Q: What is the target, and where does the binder sit?

A: It is a DUF6968 domain-containing protein from Pseudomonadota. The site spans strands, an adjoining helix and a proline-rich tail.

Q: The target sequence is: MIETPFVDRRFELDGGELIVRFFAPSKAPGGEFQCPYVIGWPEREVRRYACGEDGLQALMLAMRTVHSDLVESDAYKAGRLTWCDQADLDLPPTWGVGPLYDRPPQP

The starting binder is: DERRYRFFAFEILNRLQRLGEDNEIYREIAEQLRNFLRKSDDGRAFYYFIQMFAELFHDHEPDVDDILKILRKLRE

The predicted pose of the binder on its target:
Amino acid sequence: MIETPFVDRRFELDGGELIVRFFAPSKAPGGEFQCPYVIGWPEREVRRYACGEDGLQALMLAMRTVHSDLVESDAYKAGRLTWCDQADLDLPPTWGVGPLYDRPPQP
Amino acid sequence: DERRYRFFAFEILNRLQRLGEDNEIYREIAEQLRNFLRKSDDGRAFYYFIQMFAELFHDHEPDVDDILKILRKLRE
Repeated sequence: MIETPFVDRRFELDGGELIVRFFAPSKAPGGEFQCPYVIGWPEREVRRYACGEDGLQALMLAMRTVHSDLVESDAYKAGRLTWCDQADLDLPPTWGVGPLYDRPPQP
Repeated sequence: DERRYRFFAFEILNRLQRLGEDNEIYREIAEQLRNFLRKSDDGRAFYYFIQMFAELFHDHEPDVDDILKILRKLRE
């Protein structure tokens, strides 16, 4: 299967780069949208997808999942993974941040 | 009102899917939530589920018995 990423980002990793690719969200047969993405770790590509109510949410949640995975990595914790030479990766907030955790929905 | 709760459910679903790569019980919960989201638009059920998950994941490491409670209630 030949896929062209919708958007991507190149991070600095150990003197080379880590490329994260997001693919165009699409509606799955079950009705949810899915946004595939690839984290190009040098030792192993990680291929996943995020689900959403629409394509925009699926993309946003994919970016949140990527952000969480990157900051939890040993490379990031050791200061070896940056973007534009900074630790701030400029991605949507990681898991555990936001309205779900600060103000859970009320009936 | 129910539509508002669906976006939180997707946030939970994606976290469960990620955790489910390393834990079969999380994978099962993610599958059940996905099926629920596909079949239902019941805002009360989504609210109850979101409430239970927010409580459990506040501590970041719920045990298996807590997870099994959620599965049983989701099947009701």

How are changes judged?

A: Each candidate is compared with the running best, initially the starting binder, whose first helix supplies most contacts. All structures and outcomes are computed, with no experimental confirmation.

Q: Would you expect N14Y+R18D+R38Y to destabilise the complex?

A: Yes, it is predicted to, and no reliable pose emerges. Binder N14 originally hydrogen-bonds to the backbone of target C51, R18 pairs with target D69, and R38 touches target G30. Aspartate may repel D69, but the changes cannot be separated.

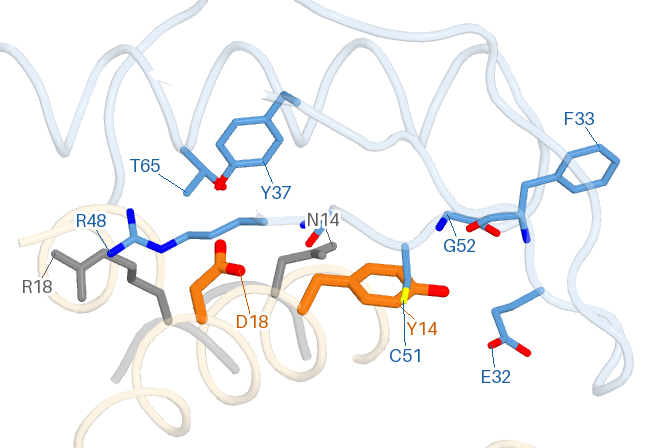
N14Y+R18D laid onto the earlier pose near target R48, C51 and T65, with old side chains gray, new ones orange and target residues blue. The close-ups each come from a single predicted structure, whose polar contacts are dashed; the description keeps to bonds found in a majority of the models.

Q: What is the net effect of I50L on binding?

A: A predicted loss, with the binder's placement uncertain. I50, in the third helix, rests against target P105. Leucine is equally greasy but branches differently, so shape may matter here.

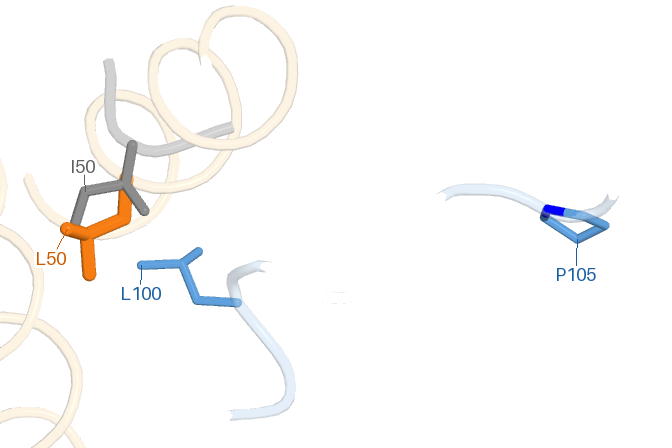
I50L beside target L100 and P105.

Q: Does E21Q raise, lower or preserve binding?

A: It lowers predicted binding and leaves no dependable pose. E21, late in the first helix, forms a salt bridge with target R48. Glutamine has a similar shape without the charge, so it probably offers nothing to replace that attraction.

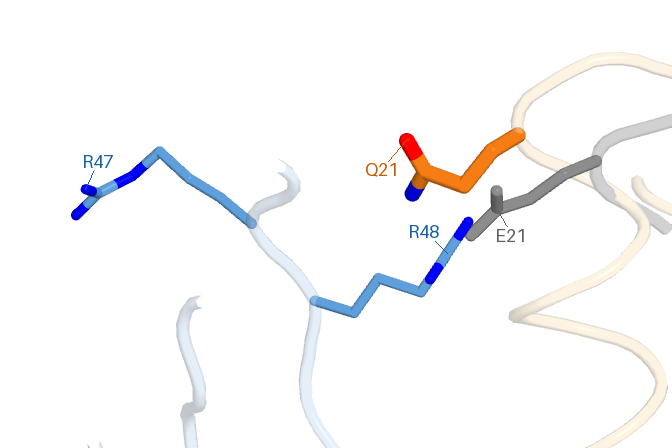
E21Q beside target R47 and R48.

Q: What should R6N+N14I do to binding strength?

A: Probably weaken it, and the modelled placement is unreliable. Asparagine cannot keep binder R6's salt bridge to target E53, and isoleucine's side chain cannot hydrogen-bond to target C51. Either could matter.

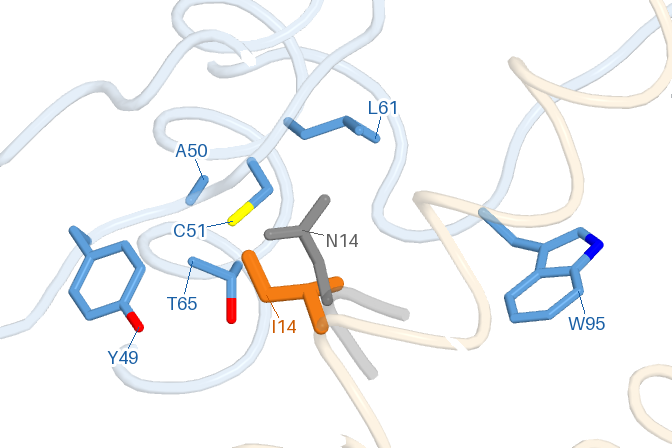
N14I among target A50, C51, L61 and W95.

Q: Would N14K+R15N tighten or loosen the grip?

A: Loosen it, the prediction says, again without a trustworthy pose. Lysine may be too long for binder N14's place against target A50, C51 and L61, while asparagine may fall short of target W95, which R15 lies against.

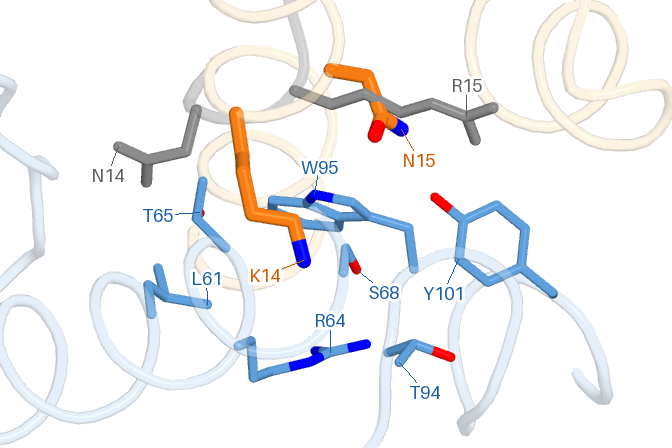
N14K+R15N laid onto the earlier pose near target L61, R64 and W95.

Q: Is F7A+F46L+A54V likely to destabilise the complex?

A: No, it likely stabilises it and becomes the running best. Binder A7 gives up the ring's packing on target Q57 but retains the backbone hydrogen bond. V54, in the third helix, packs against target L100 and Y101, where alanine only grazed L100. Binder L46 makes no lasting contact, and R3 gains a salt bridge to target E53. Fuller hydrophobic packing may help, though no change is isolated.

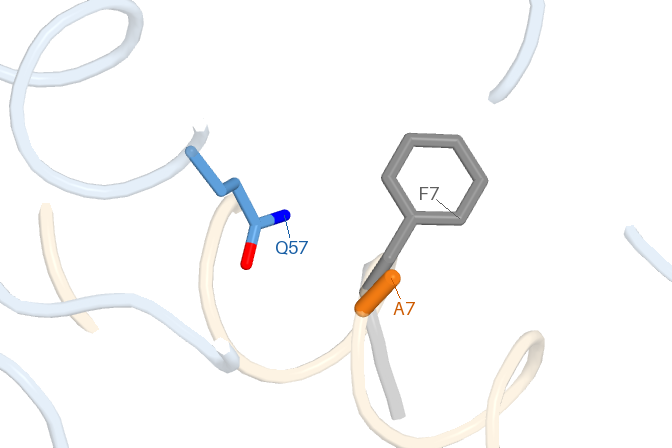
F7A beside target Q57.

Q: What is the net effect of R38Y+Q51R+V54I?

A: A net loss in predicted binding. In the running best, R38 on the second helix pairs with target E32, whereas tyrosine merely packs against G31 and E32. Binder R51 loses glutamine's faint contact with the tail, while I54 additionally reaches target P104. The lost charge pair is a possible cause, although binder R34 picks up E32.

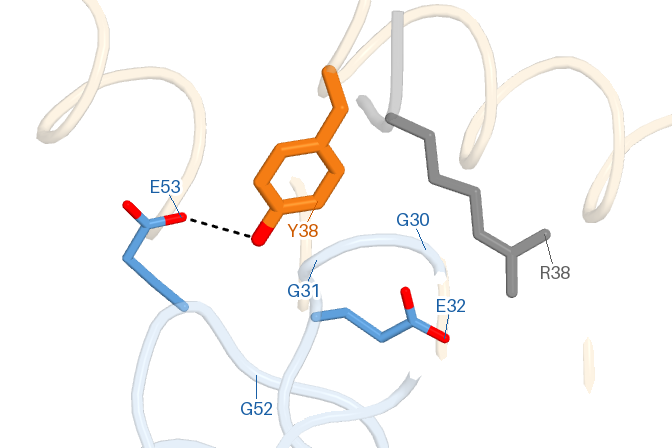
R38Y near target G30, G31 and E32.

Q: Does R34L raise, lower or preserve binding?

A: It raises predicted binding and is carried forward. In the second helix, R34 only brushes target Y49, while leucine settles against target E32. A compact nonpolar side chain may suit this edge better than a long, flexible one, even though binder N14 loses its packing on target C51.

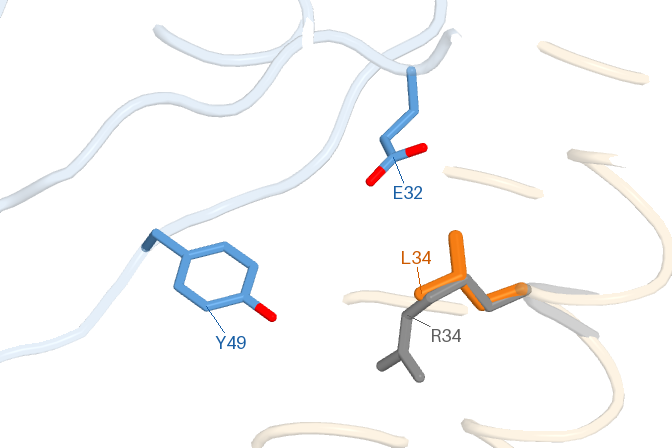
R34L near target E32 and Y49.

Q: What would you expect from H58K?

A: Probably no real difference in binding, so the running best stays. Third-helix H58 packs against target Y101, which lysine scarcely reaches. That contact appears dispensable.

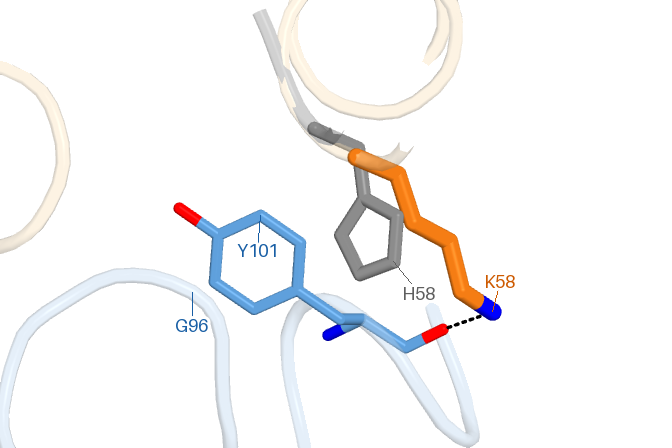
H58K near target G96 and Y101.

Q: Would E2L+H58K tighten or loosen the grip?

A: Tighten it, as modelled, and both changes are kept. Neither L2 nor K58 holds a steady target contact, though binder N14 now touches target W95. Since H58K alone makes little difference, E2L or the pairing seems responsible, but the contacts do not show how.

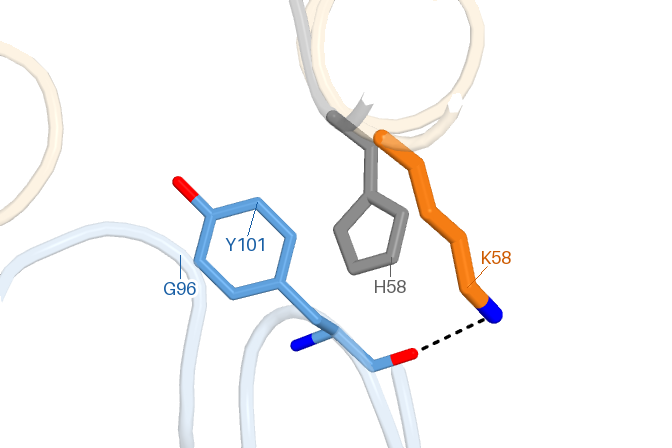
H58K near target G96 and Y101, in the E2L+H58K candidate.

Q: Would you expect F10L+L13I+R38M to destabilise the complex?

A: Yes, the predicted destabilisation is large. Binder F10 spans target E32, C51, G52 and E53, but leucine covers only G52 and E53. Binder I13 loses target C51, and M38 cannot keep the salt bridge to target E32. Together they probably loosen the hold on the strands.

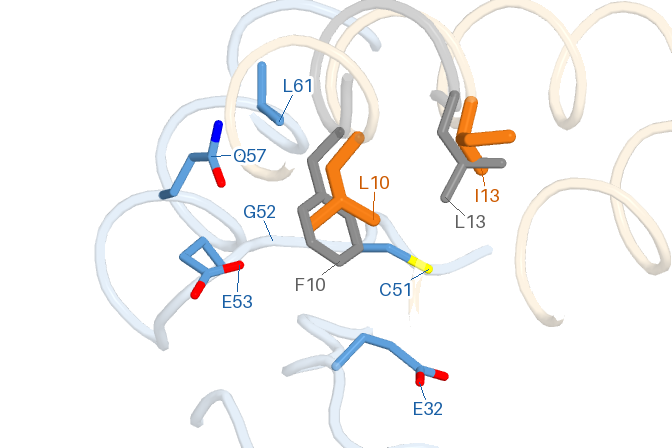
F10L+L13I near target E32, C51, G52 and E53.

Q: What is the net effect of F8Y+F10W+Q51L?

A: Essentially none is predicted, so the running best stands. Binder W10 covers the same patch as phenylalanine and adds a hydrogen bond to target E53. Y8 keeps target L100 and P105 but loses P99, and binder L51 gives up a hydrogen bond to the P105 backbone. Aromatic swaps seem tolerated, though gains and losses may cancel.

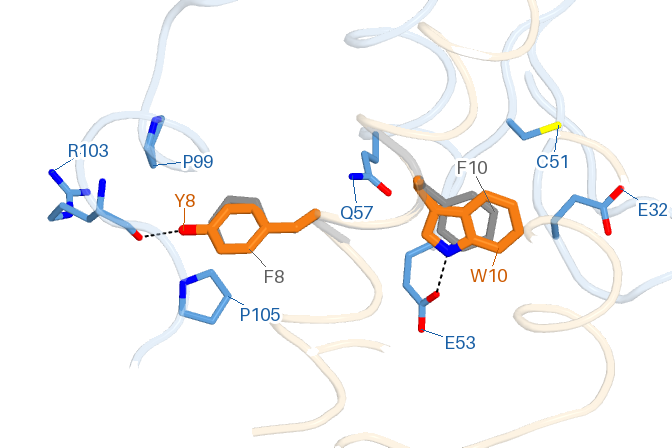
F8Y+F10W near target E32, E53, P99 and P105.

Q: Does A7K+E11Y+R15M raise, lower or preserve binding?

A: It is expected to lower it. Binder K7 retains the backbone bond to target Q57. Y11 packs along the target helix but forfeits the salt bridge to R64 and contact with L100. M15 stays against target W95 without arginine's hydrogen bond to Y101. Packing alone may not replace those polar links.

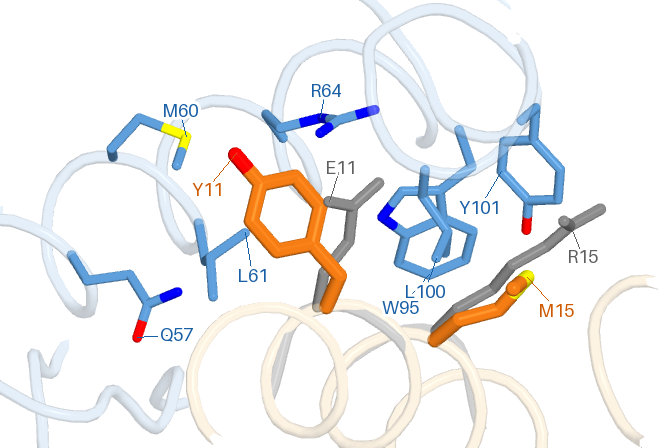
E11Y+R15M near target L61, R64, W95 and Y101.

Q: What should E21Q do to the present running best?

A: Probably weaken binding, as before. This time the contacts are visible: glutamine still touches target R48 but loses the salt bridge, supporting the earlier inference. Binder R18 also leaves target R48 and T65 and pairs with E72.

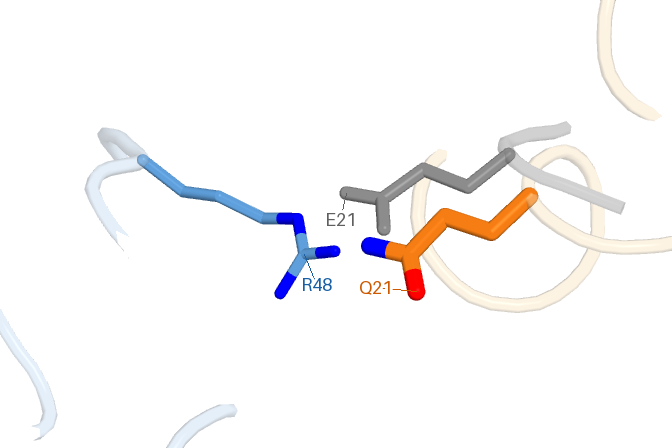
E21Q beside target R48.

Q: Would Q17M+R18H+E21Y tighten or loosen the grip?

A: Tighten it, by prediction, making this the running best. Binder M17 packs against target Y49 and C51, where glutamine only skimmed C51. H18 gives up the salt bridge to target D69 but removes a positive charge near R48, lies against T65 and S68, and hydrogen-bonds to W95. Binder Y21 rests on target R48. That salt bridge is therefore replaceable in this combination, perhaps because an aromatic face suits arginine.

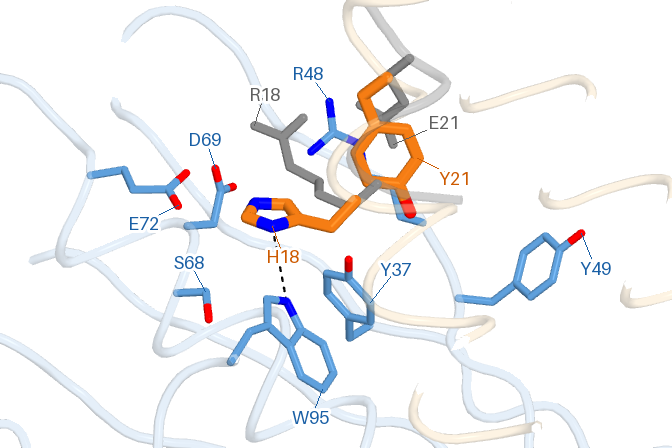
R18H+E21Y near target R48, S68, D69 and W95.

Q: Is N14L+Y21L likely to destabilise the complex?

A: Yes, severely, and the prediction settles on no reliable pose. Leucine at binder position 14 is about asparagine's size but cannot make its hydrogen bond to target C51. At 21 it removes the ring lying on target R48. Both may contribute.

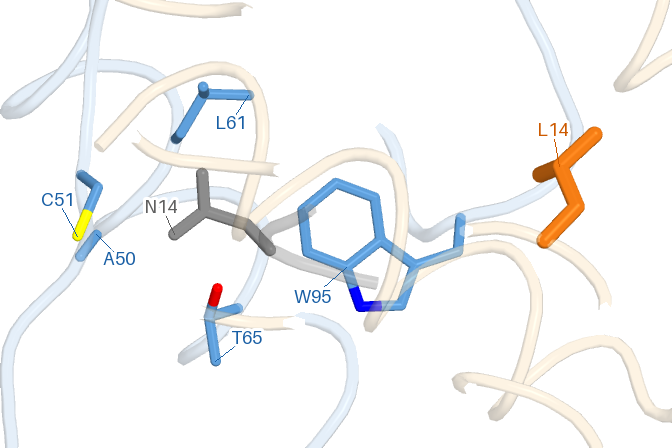
N14L laid onto the earlier pose near target A50, C51, L61 and W95.

Q: What is the net effect of F8K+F53G?

A: A computed loss in binding. Binder F8 touches target P99, L100 and P105, while lysine keeps only L100. Glycine removes binder F53's contact with target Y101 and may also weaken the third helix. The tail probably prefers broad nonpolar partners.

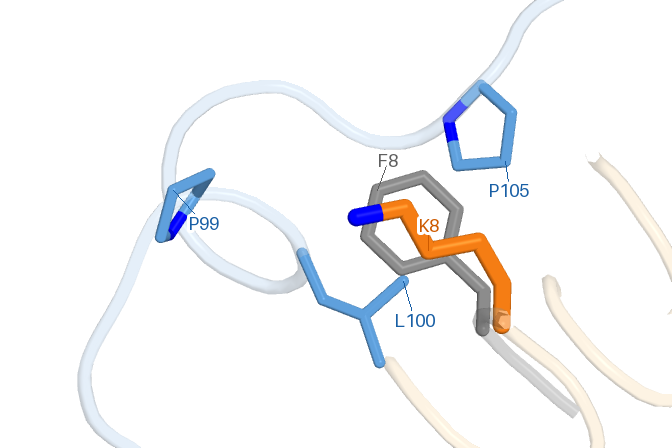
F8K near target P99, L100 and P105.

Q: Does I50E raise, lower or preserve binding?

A: It sharply lowers predicted binding. Glutamate loses target P105 and the pose shifts, with binder Y5 letting go of target P105 and Q106, and F8 of P99. Charge seems ill suited to this nonpolar spot. Since leucine also fares worse, isoleucine's shape probably counts too.

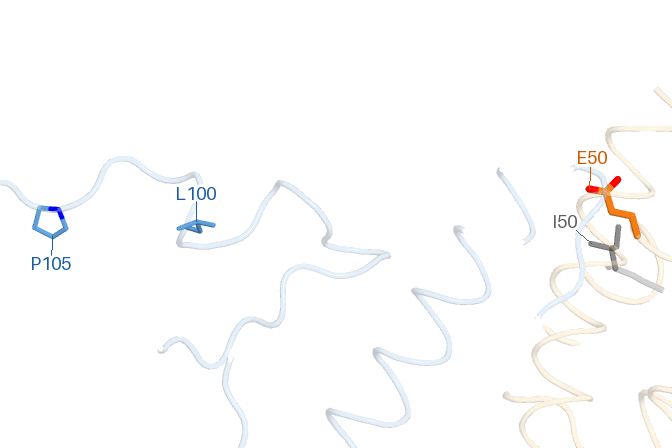
I50E beside target L100 and P105.

Q: What would you expect from F8V+N14Y+H18L?

A: Much weaker predicted binding. Binder V8 loses target P99. Y14 lies along the target helix and hydrogen-bonds to the backbone of T94 instead of C51. L18 keeps only target S68, losing the bond to W95. Binder M17 also leaves target Y49 and C51, and R15 comes close to the like-charged target R64. The bulky tyrosine may disturb its neighbours, but it is not tested alone.

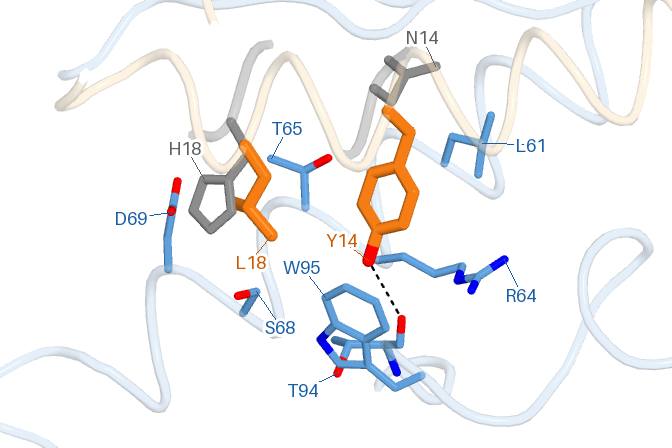
N14Y+H18L near target L61, T65, T94 and W95.

Q: Which design is best overall?

A: The one carrying E2L+F7A+Q17M+R18H+E21Y+R34L+F46L+A54V+H58K. It is predicted to bind far better than the start, with a confidently modelled interface.

Its sequence is: DLRRYRAFAFEILNRLMHLGYDNEIYREIAEQLLNFLRKSDDGRALYYFIQMFVELFKDHEPDVDDILKILRKLRE

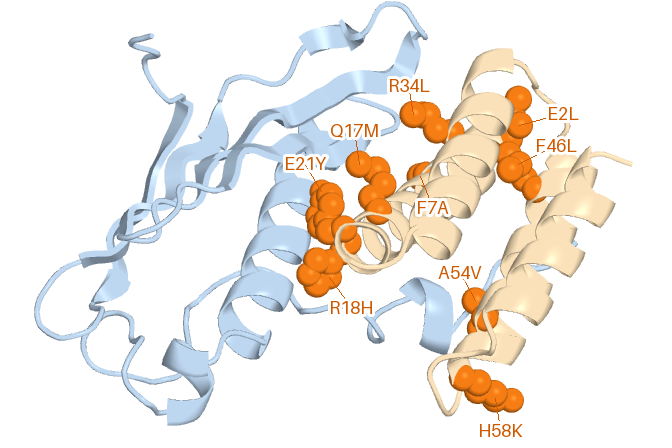
The final complex, with the target pale blue, the binder pale orange and side chains that differ from the start as orange spheres.

Q: What does this target want from a binder?

A: Along the strands, the predictions favor an aromatic at binder position 10, with L13 and M17 against target C51, and a small polar N14 bonding to its backbone. Every candidate replacing N14 fares worse, although each carries other changes. Nearby, they favor L34 against target E32, H18 bonding to target W95, and Y21 against target R48.

The target's tail appears to want nonpolar cover: an aromatic at binder position 8, isoleucine at 50, and support from Y5, I12, Y47, F53 and V54. The favored design also pairs binder R3 and R6 with target E53, binder E11 with target R64, and binder R38 with target E32, while R15 touches target W95 and Y101.

The clearest things to avoid are leucine or glutamate at binder position 50 and glutamine at 21. Combined changes also argue against losing the rings at 8 and 10, or trading hydrogen bonds and salt bridges for bulk without making up for them nearby.